# Redesigning a nanobody against a glutaredoxin domain-containing protein

The target was a glutaredoxin domain-containing protein from unclassified Chloroflexota, possibly a single domain of it. Its binding site was largely helical, with hydrophobic side chains amid charged residues and adjoining loops.

Target sequence: MSSEAPYVLYHRLADPASAAIRAKIVEAGLKPLVDFQNVEGDGADAFAARGGRAVPALWDGKRLHQGSDAVRLALGAIIASGEQQK

Starting nanobody: QVQLVESGGGLVQAGGSLRLSCAASGSIFNIVAMGWYRQAPGKQRELVAAINIFDITNYADSVKGRFTISRGNAKNTVYLQMNSLSVEDTAVYYCAAKVNIVNRRTLRFRTETYWGQGTQVTVSS

Predicted structure:
């Protein structure tokens, strides 16, 4: 697995909460910064190693934000900072 | 290249209500937040209410419980319902939109803010 994206979204394809978050990330133009990893496939080992228990989950490079509400808040904070790569 | 058009301002008696509308047009791709700011004579422009693409809202303390920001069915329209108005709410109200600008080569981003022309709200005692 090779990714230059600073963020990882752990998700399930059939999970409606995961789908809603994927759609919002695309709509925000953030898809180039977020690697989507399926926890039933290519993301399973990394998700477990990072203490993953619920999807969707966002790895921000330091912390895993688990659950739809936590992911929404983390993404909102990232957008609000506007300082990711000044 | 986002144009914002406000409407719904006007004169209202204290205790009354107004609903402001703002429609974004142009390059509305990547709008990640919209909101309302206000500026009273002799004062600095201040945030009133904002809502982001994840439906998270932020309100100034002075308007909490009285004002409600919401989005329309399309992502390019926001509304501000203003209830229990007082003379301290008199100001020019500006719609603002934040747009993500992402550099796909460097994987960096910034936000750019676009402003409407403003709509006057006057609350008489």
């Amino acid at each position: 697995m090779s990714s230059e994206a600073p963020y990882v979204l752990y998700h399930r394809l059939a999970d409606p909460a995961s789908a809603a978050i994927r759609a919002k990330i695309v709509e925000a133009g953030l898809k180039p910064l977020v690697d989507f990893q399926n926890v039933e496939g290519d993301g399973a080992d990394a998700f477990a190693a990072r203490g993953g228990r619920a999807v969707p989950a966002l790895w921000d490079g330091k912390r895993l934000h688990q659950g739809s509400d936590a992911v929404r808040l983390a993404l909102g904070a990232i957008i609000a900072s506007g300082e990711q790569q000044k | 290249q986002v144009q914002l058009v406000e409407s719904g301002g006007g004169l209202v008696q204290a205790g009354g209500s107004l609903r402001l509308s703002c429609a974004a047009s142009g390059s509305i791709f990547n709008i990640v937040a919209m909101g309302w700011y206000r500026q009273a004579p002799g004062k600095q422009r201040e945030l009133v209410a904002a809502i982001n693409i994840f439906d998270i809202t932020n309100y100034a303390d002075s308007v909490k419980g009285r004002f409600t920001i919401s989005r329309g069915n399309a992502k390019n329209t926001v509304y501000l319902q203003m209830n229990s108005l007082s003379v301290e709410d008199t100001a020019v109200y500006y719609c603002a939109a934040k747009v993500n600008i992402v550099n796909r080569r460097t994987l960096r981003f910034r936000t750019e803010t676009y402003w409407g022309q403003g709509t006057q709200v006057t609350v008489s005692s």

Numbering runs sequentially along each chain rather than following an antibody scheme, and residues belong to the nanobody unless marked as the target's. None of these nanobodies was made or assayed; all structures and outcomes were computed.

Initially, CDR1 lay against target A28 and I79, CDR2 spanned the helices bearing target K24 and R72, and CDR3 covered target P32 and L33. Each mutant was compared with its parent, the best design up to that point.

## 1. K98R and E112Y

The mutant carrying K98R and E112Y was predicted to bind more strongly than its parent. In CDR3, E112 had lacked a steady partner, whereas tyrosine rested against target Q85. R98, like the lysine, only grazed the target. N52 gained contact with target I79 and R108 formed a salt bridge with target E83, although N30 and N100 lost their contacts with target A28. Both swaps were carried forward, their separate contributions unknown.

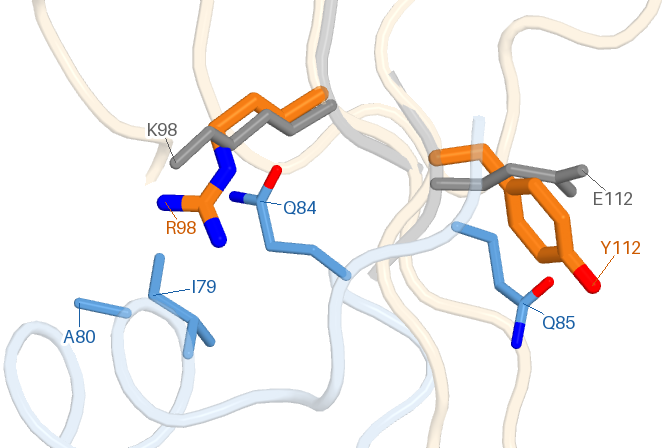
K98R and E112Y near target I79, A80, Q84 and Q85, with old side chains gray, new ones orange and target residues blue. These views use one predicted model apiece and draw its polar contacts as dashes; only those that persist from model to model count as bonds in the text.

## 2. F54D and Y112L

With F54D and Y112L introduced, the prediction was severely impaired binding. F54 in CDR2 had nestled among target K24, L30, R72, L75 and I79, while Y112 had met target Q85. With both rings gone, no reliable bound arrangement emerged.

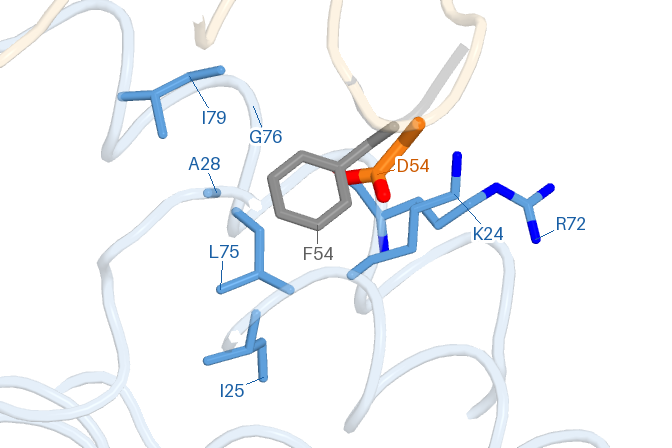
F54D laid onto the parent's pose, near target K24, R72, L75 and I79.

## 3. F54D

For F54D alone, the computed binding verdict was strongly unfavorable. Again the nanobody could not be placed reliably, so this swap sufficed to do the damage. A short, charged aspartate probably could not replace a ring lying among hydrophobic side chains, even with target K24 and R72 nearby.

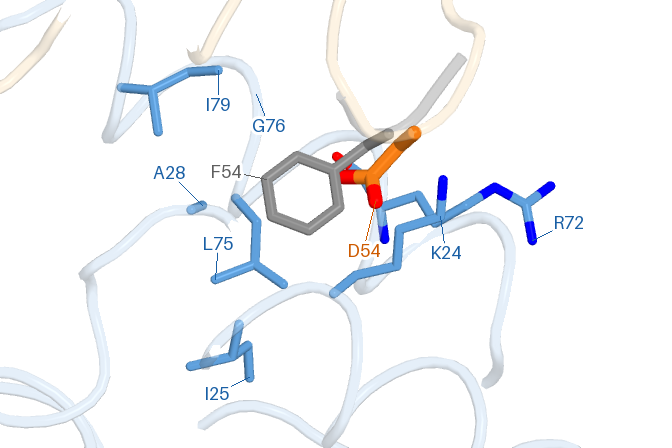
F54D superimposed on the parent's pose, beside target I25, A28, L75 and I79.

## 4. F29L and D55E

The mutant bearing F29L and D55E was a weaker predicted binder than the parent. F29 in CDR1 had brushed target E27, and D55 in CDR2 had brushed target K24. Neither replacement kept a steady contact, and N52 parted from target I79. Such marginal contacts did not clearly explain the decline.

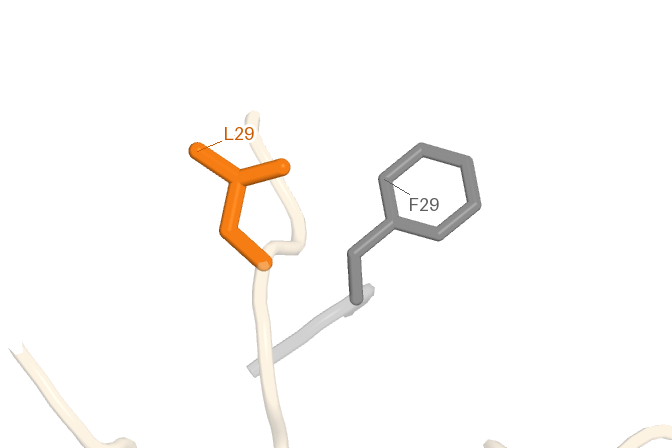
F29L, with no target residue close enough to be drawn.

## 5. V32Q and Y112Q

Introducing V32Q and Y112Q was predicted to impair binding. V32 in CDR1 had touched target A28 and I79, but glutamine kept only the latter. Q112 merely skimmed target Q85 and K86. Flexible amides may have fitted less snugly than the valine and the ring, and new contacts elsewhere with target G29 and P6 did not compensate.

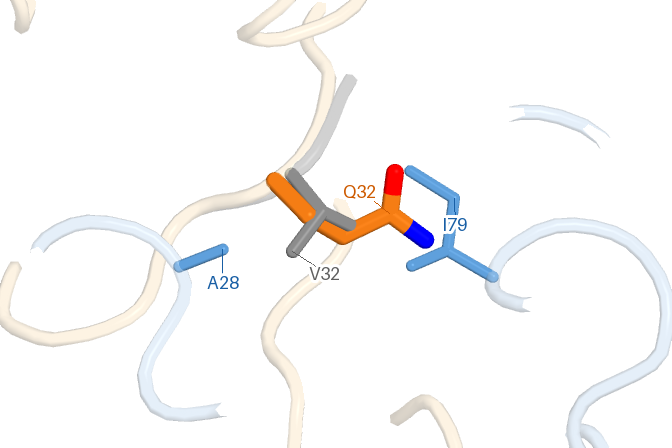
V32Q beside target A28 and I79.

## 6. V32Y and R110V

For V32Y with R110V, the modelled binding verdict was unfavorable. Like glutamine, Y32 kept target I79 but lost target A28, which N30 now touched. In CDR3, valine gave up R110's salt bridge with target E83 and its contact with target Q85. Either swap could have been responsible.

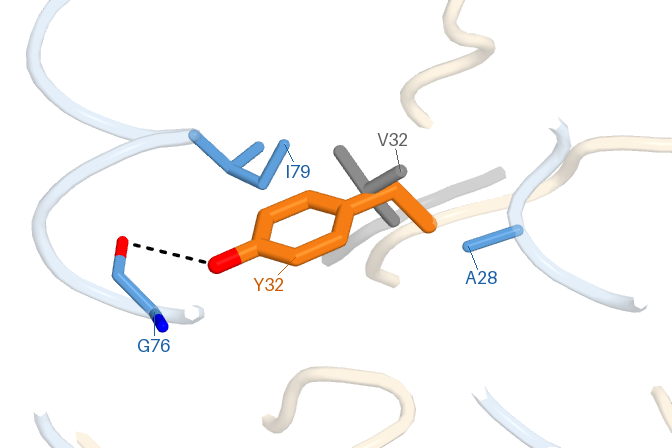
V32Y near target A28, G76 and I79.

## 7. I101V and V102T

The I101V and V102T mutant was a stronger predicted binder than the parent. Position 101 in CDR3 had no steady contact before or after. V102 had leaned on target P32 and L33; threonine kept the proline contact and hydrogen-bonded to the backbone of target G29. N100 also regained its bond to the backbone of target A28. Threonine offers a hydroxyl on a valine-like shape, which plausibly suited this accessible backbone. Both swaps entered the parent.

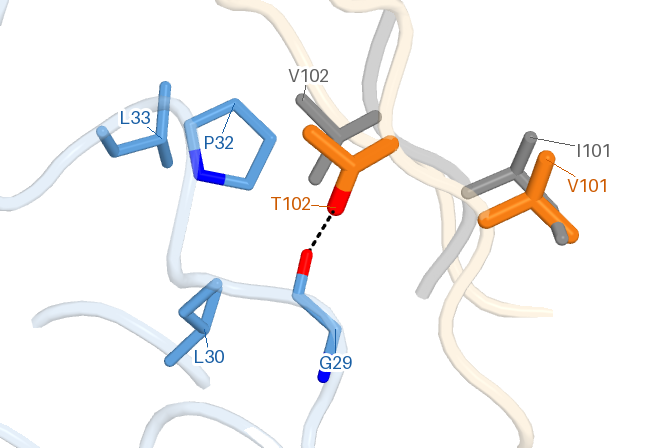
V102T and I101V with target G29, L30, P32 and L33.

## 8. D55E and L107Y

With D55E and L107Y in place, binding was expected to weaken. In this parent D55 formed a salt bridge with target K24, which the longer glutamate lost despite its identical charge. In CDR3, Y107 left target P32, reached target A5 and P6, and hydrogen-bonded to the backbone of target E4. The losses apparently outweighed the gains.

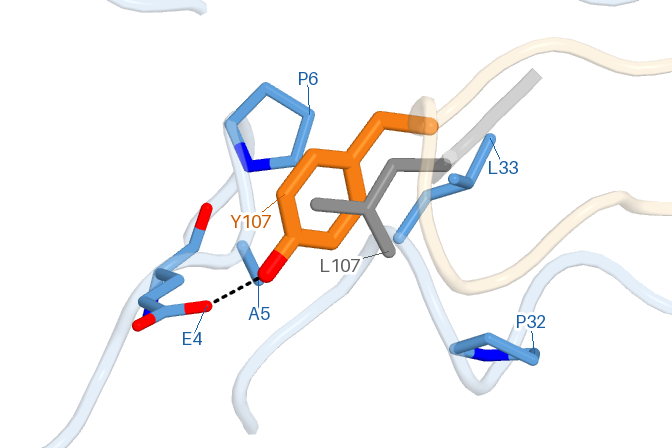
L107Y among target E4, A5, P6, P32 and L33.

## 9. I53Y

The computed binding verdict on I53Y was unfavorable. Tyrosine preserved this CDR2 position's contacts and added a hydrogen bond to target E27. CDR3 gained bonds too, but N100 lost its hydrogen bond to target A28 and R110 its salt bridge with target E83. The larger ring may have shifted the interface at a net cost.

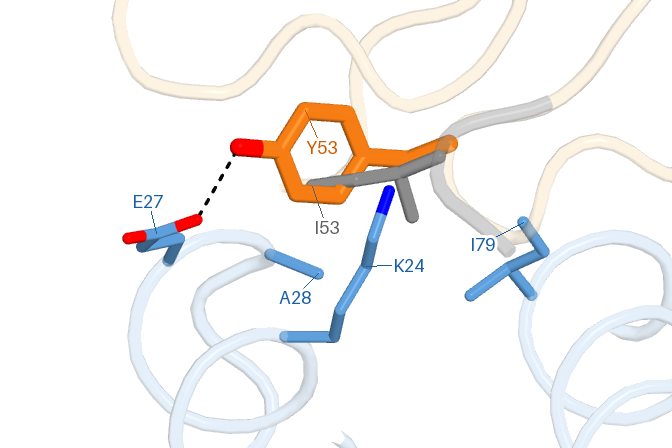
I53Y beside target K24, E27, A28 and I79.

## 10. I56W and N100E

The mutant with I56W and N100E was predicted to bind far more weakly than the parent. I56 in CDR2 had rested on target R72 and L73, and N100 had bonded to the backbone of target A28. No dependable complex emerged after the swaps. Tryptophan may have crowded the helix, or glutamate may have failed because it lacks asparagine's hydrogen-bond donor.

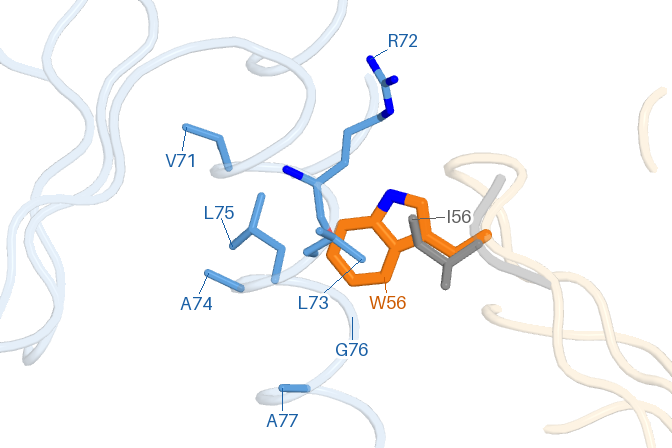
I56W laid onto the parent's pose, near target R72, L73 and G76.

## 11. F54E and D55Y

Introducing F54E and D55Y severely impaired predicted binding. The swaps removed both the ring lying against target L75 and I79 and the salt bridge to target K24, and no credible binding geometry was found. As with aspartate, a charge at position 54 was a likely cause, though D55Y may have contributed.

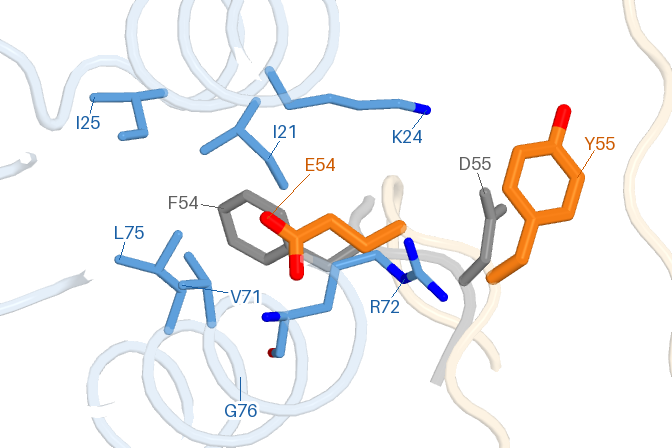
F54E and D55Y overlaid on the parent's pose, near target K24, I25, R72 and L75.

## 12. I56N

For I56N, the modelled binding verdict was favorable. Isoleucine had touched target R72 and L73, whereas asparagine kept only the leucine, and R110 lost contact with target Q85. The contacts did not explain the gain; perhaps a polar side chain was better solvated here. The swap was retained.

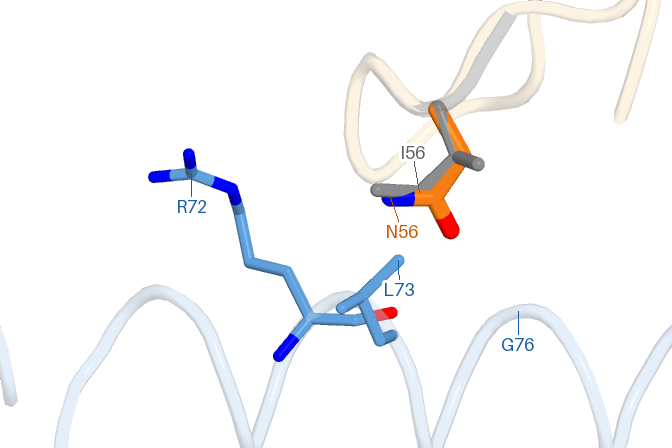
I56N beside target R72, L73 and G76.

## 13. T102W and T111H

The T102W and T111H mutant was a weaker predicted binder than the parent. Tryptophan still covered target P32 and L33 but lost the hydrogen bond to target G29. H111, also in CDR3, kept its backbone pairing with target E83 and Q85 and added a bond to target I79, while R98 and N100 lost theirs to target I79 and A28, respectively. Disturbing this network probably cost more than histidine supplied.

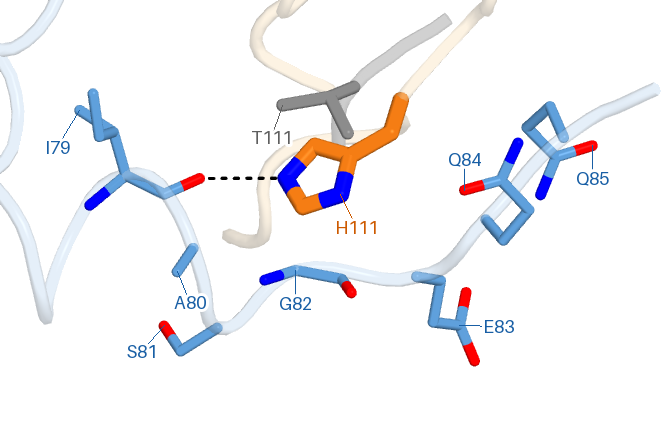
T111H alongside target I79, G82, E83 and Q85.

## 14. L107V and R110K

With L107V and R110K introduced, the prediction was impaired binding. The shorter valine kept target L33 but no longer reached target E4 or P32, and lysine scarcely met target E83, against which arginine had rested. Hydrogen bonds from F54 to target R72 and from T102 to target G29 also vanished. Despite some new CDR3 contacts, reduced reach seemed costly.

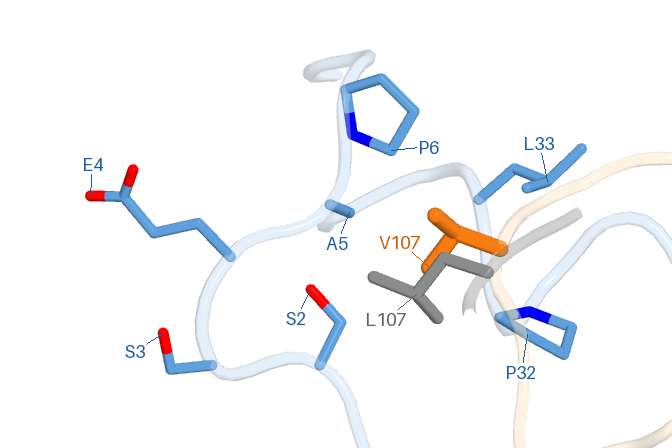
L107V near target E4, P32 and L33.

## 15. T102V

The computed binding verdict on T102V was unfavorable. Restoring valine removed the hydrogen bond to target G29 and the contact with target P32, and N30, F54 and L107 also lost interactions. Because V101 remained, this reversal isolated threonine's benefit, most likely due to its hydroxyl.

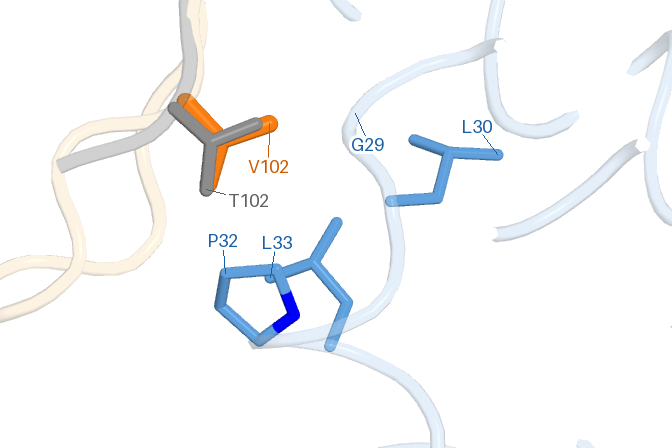
T102V beside target G29, L30, P32 and L33.

## 16. F54L

The F54L mutant was predicted to be a far weaker binder than the parent. Leucine still touched target K24, R72 and L75, but lost target I25, L30 and I79 and the backbone hydrogen bond to target R72. Hydrophobicity alone appeared insufficient: the pocket probably needed phenylalanine's size and flat shape.

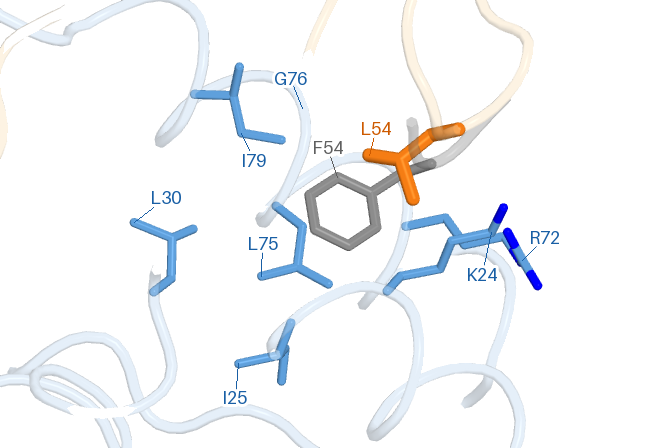
F54L among target K24, I25, L30, R72, L75 and I79.

## What the target wants from a binder

The best design carried I56N, K98R, I101V, V102T and E112Y, and was predicted to bind far better than the starting nanobody.

Final sequence: QVQLVESGGGLVQAGGSLRLSCAASGSIFNIVAMGWYRQAPGKQRELVAAINIFDNTNYADSVKGRFTISRGNAKNTVYLQMNSLSVEDTAVYYCAARVNVTNRRTLRFRTYTYWGQGTQVTVSS

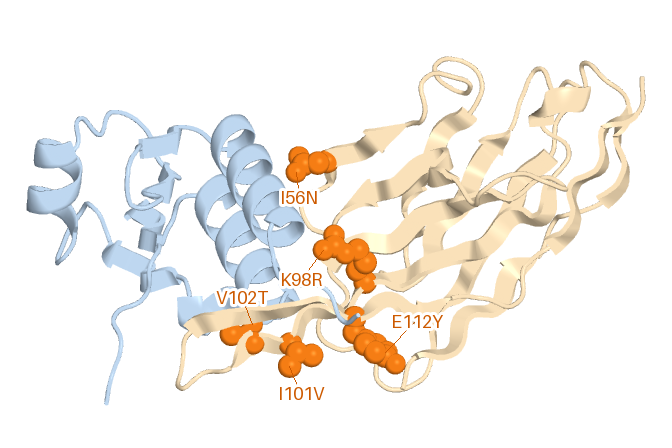
The final complex, with the target pale blue, the nanobody pale orange and side chains that differ from the start as orange spheres.

Above all, the predictions favored phenylalanine at position 54, filling the pocket lined by target I25, L30, L75 and I79. Around it they favored compact hydrophobic V32 and I53 against target A28, and polar asparagine at 56.

In CDR3, they favored a small hydrogen-bonding threonine at 102, facing the backbone of target G29 alongside N100. The preferred design also placed L107 and F109 over target L33, R98 at the backbone of target I79, and Y112 against target Q85, although none of these four was varied alone.

The predictions argued against an acid or leucine at 54, tyrosine at 53 and loss of the hydroxyl at 102. Less certainly, paired swaps cautioned against bulk at 32, 56 or 102, charge at 100, and shorter side chains at 107 and 110. New contacts were no guarantee of better predicted binding when existing ones were lost in exchange.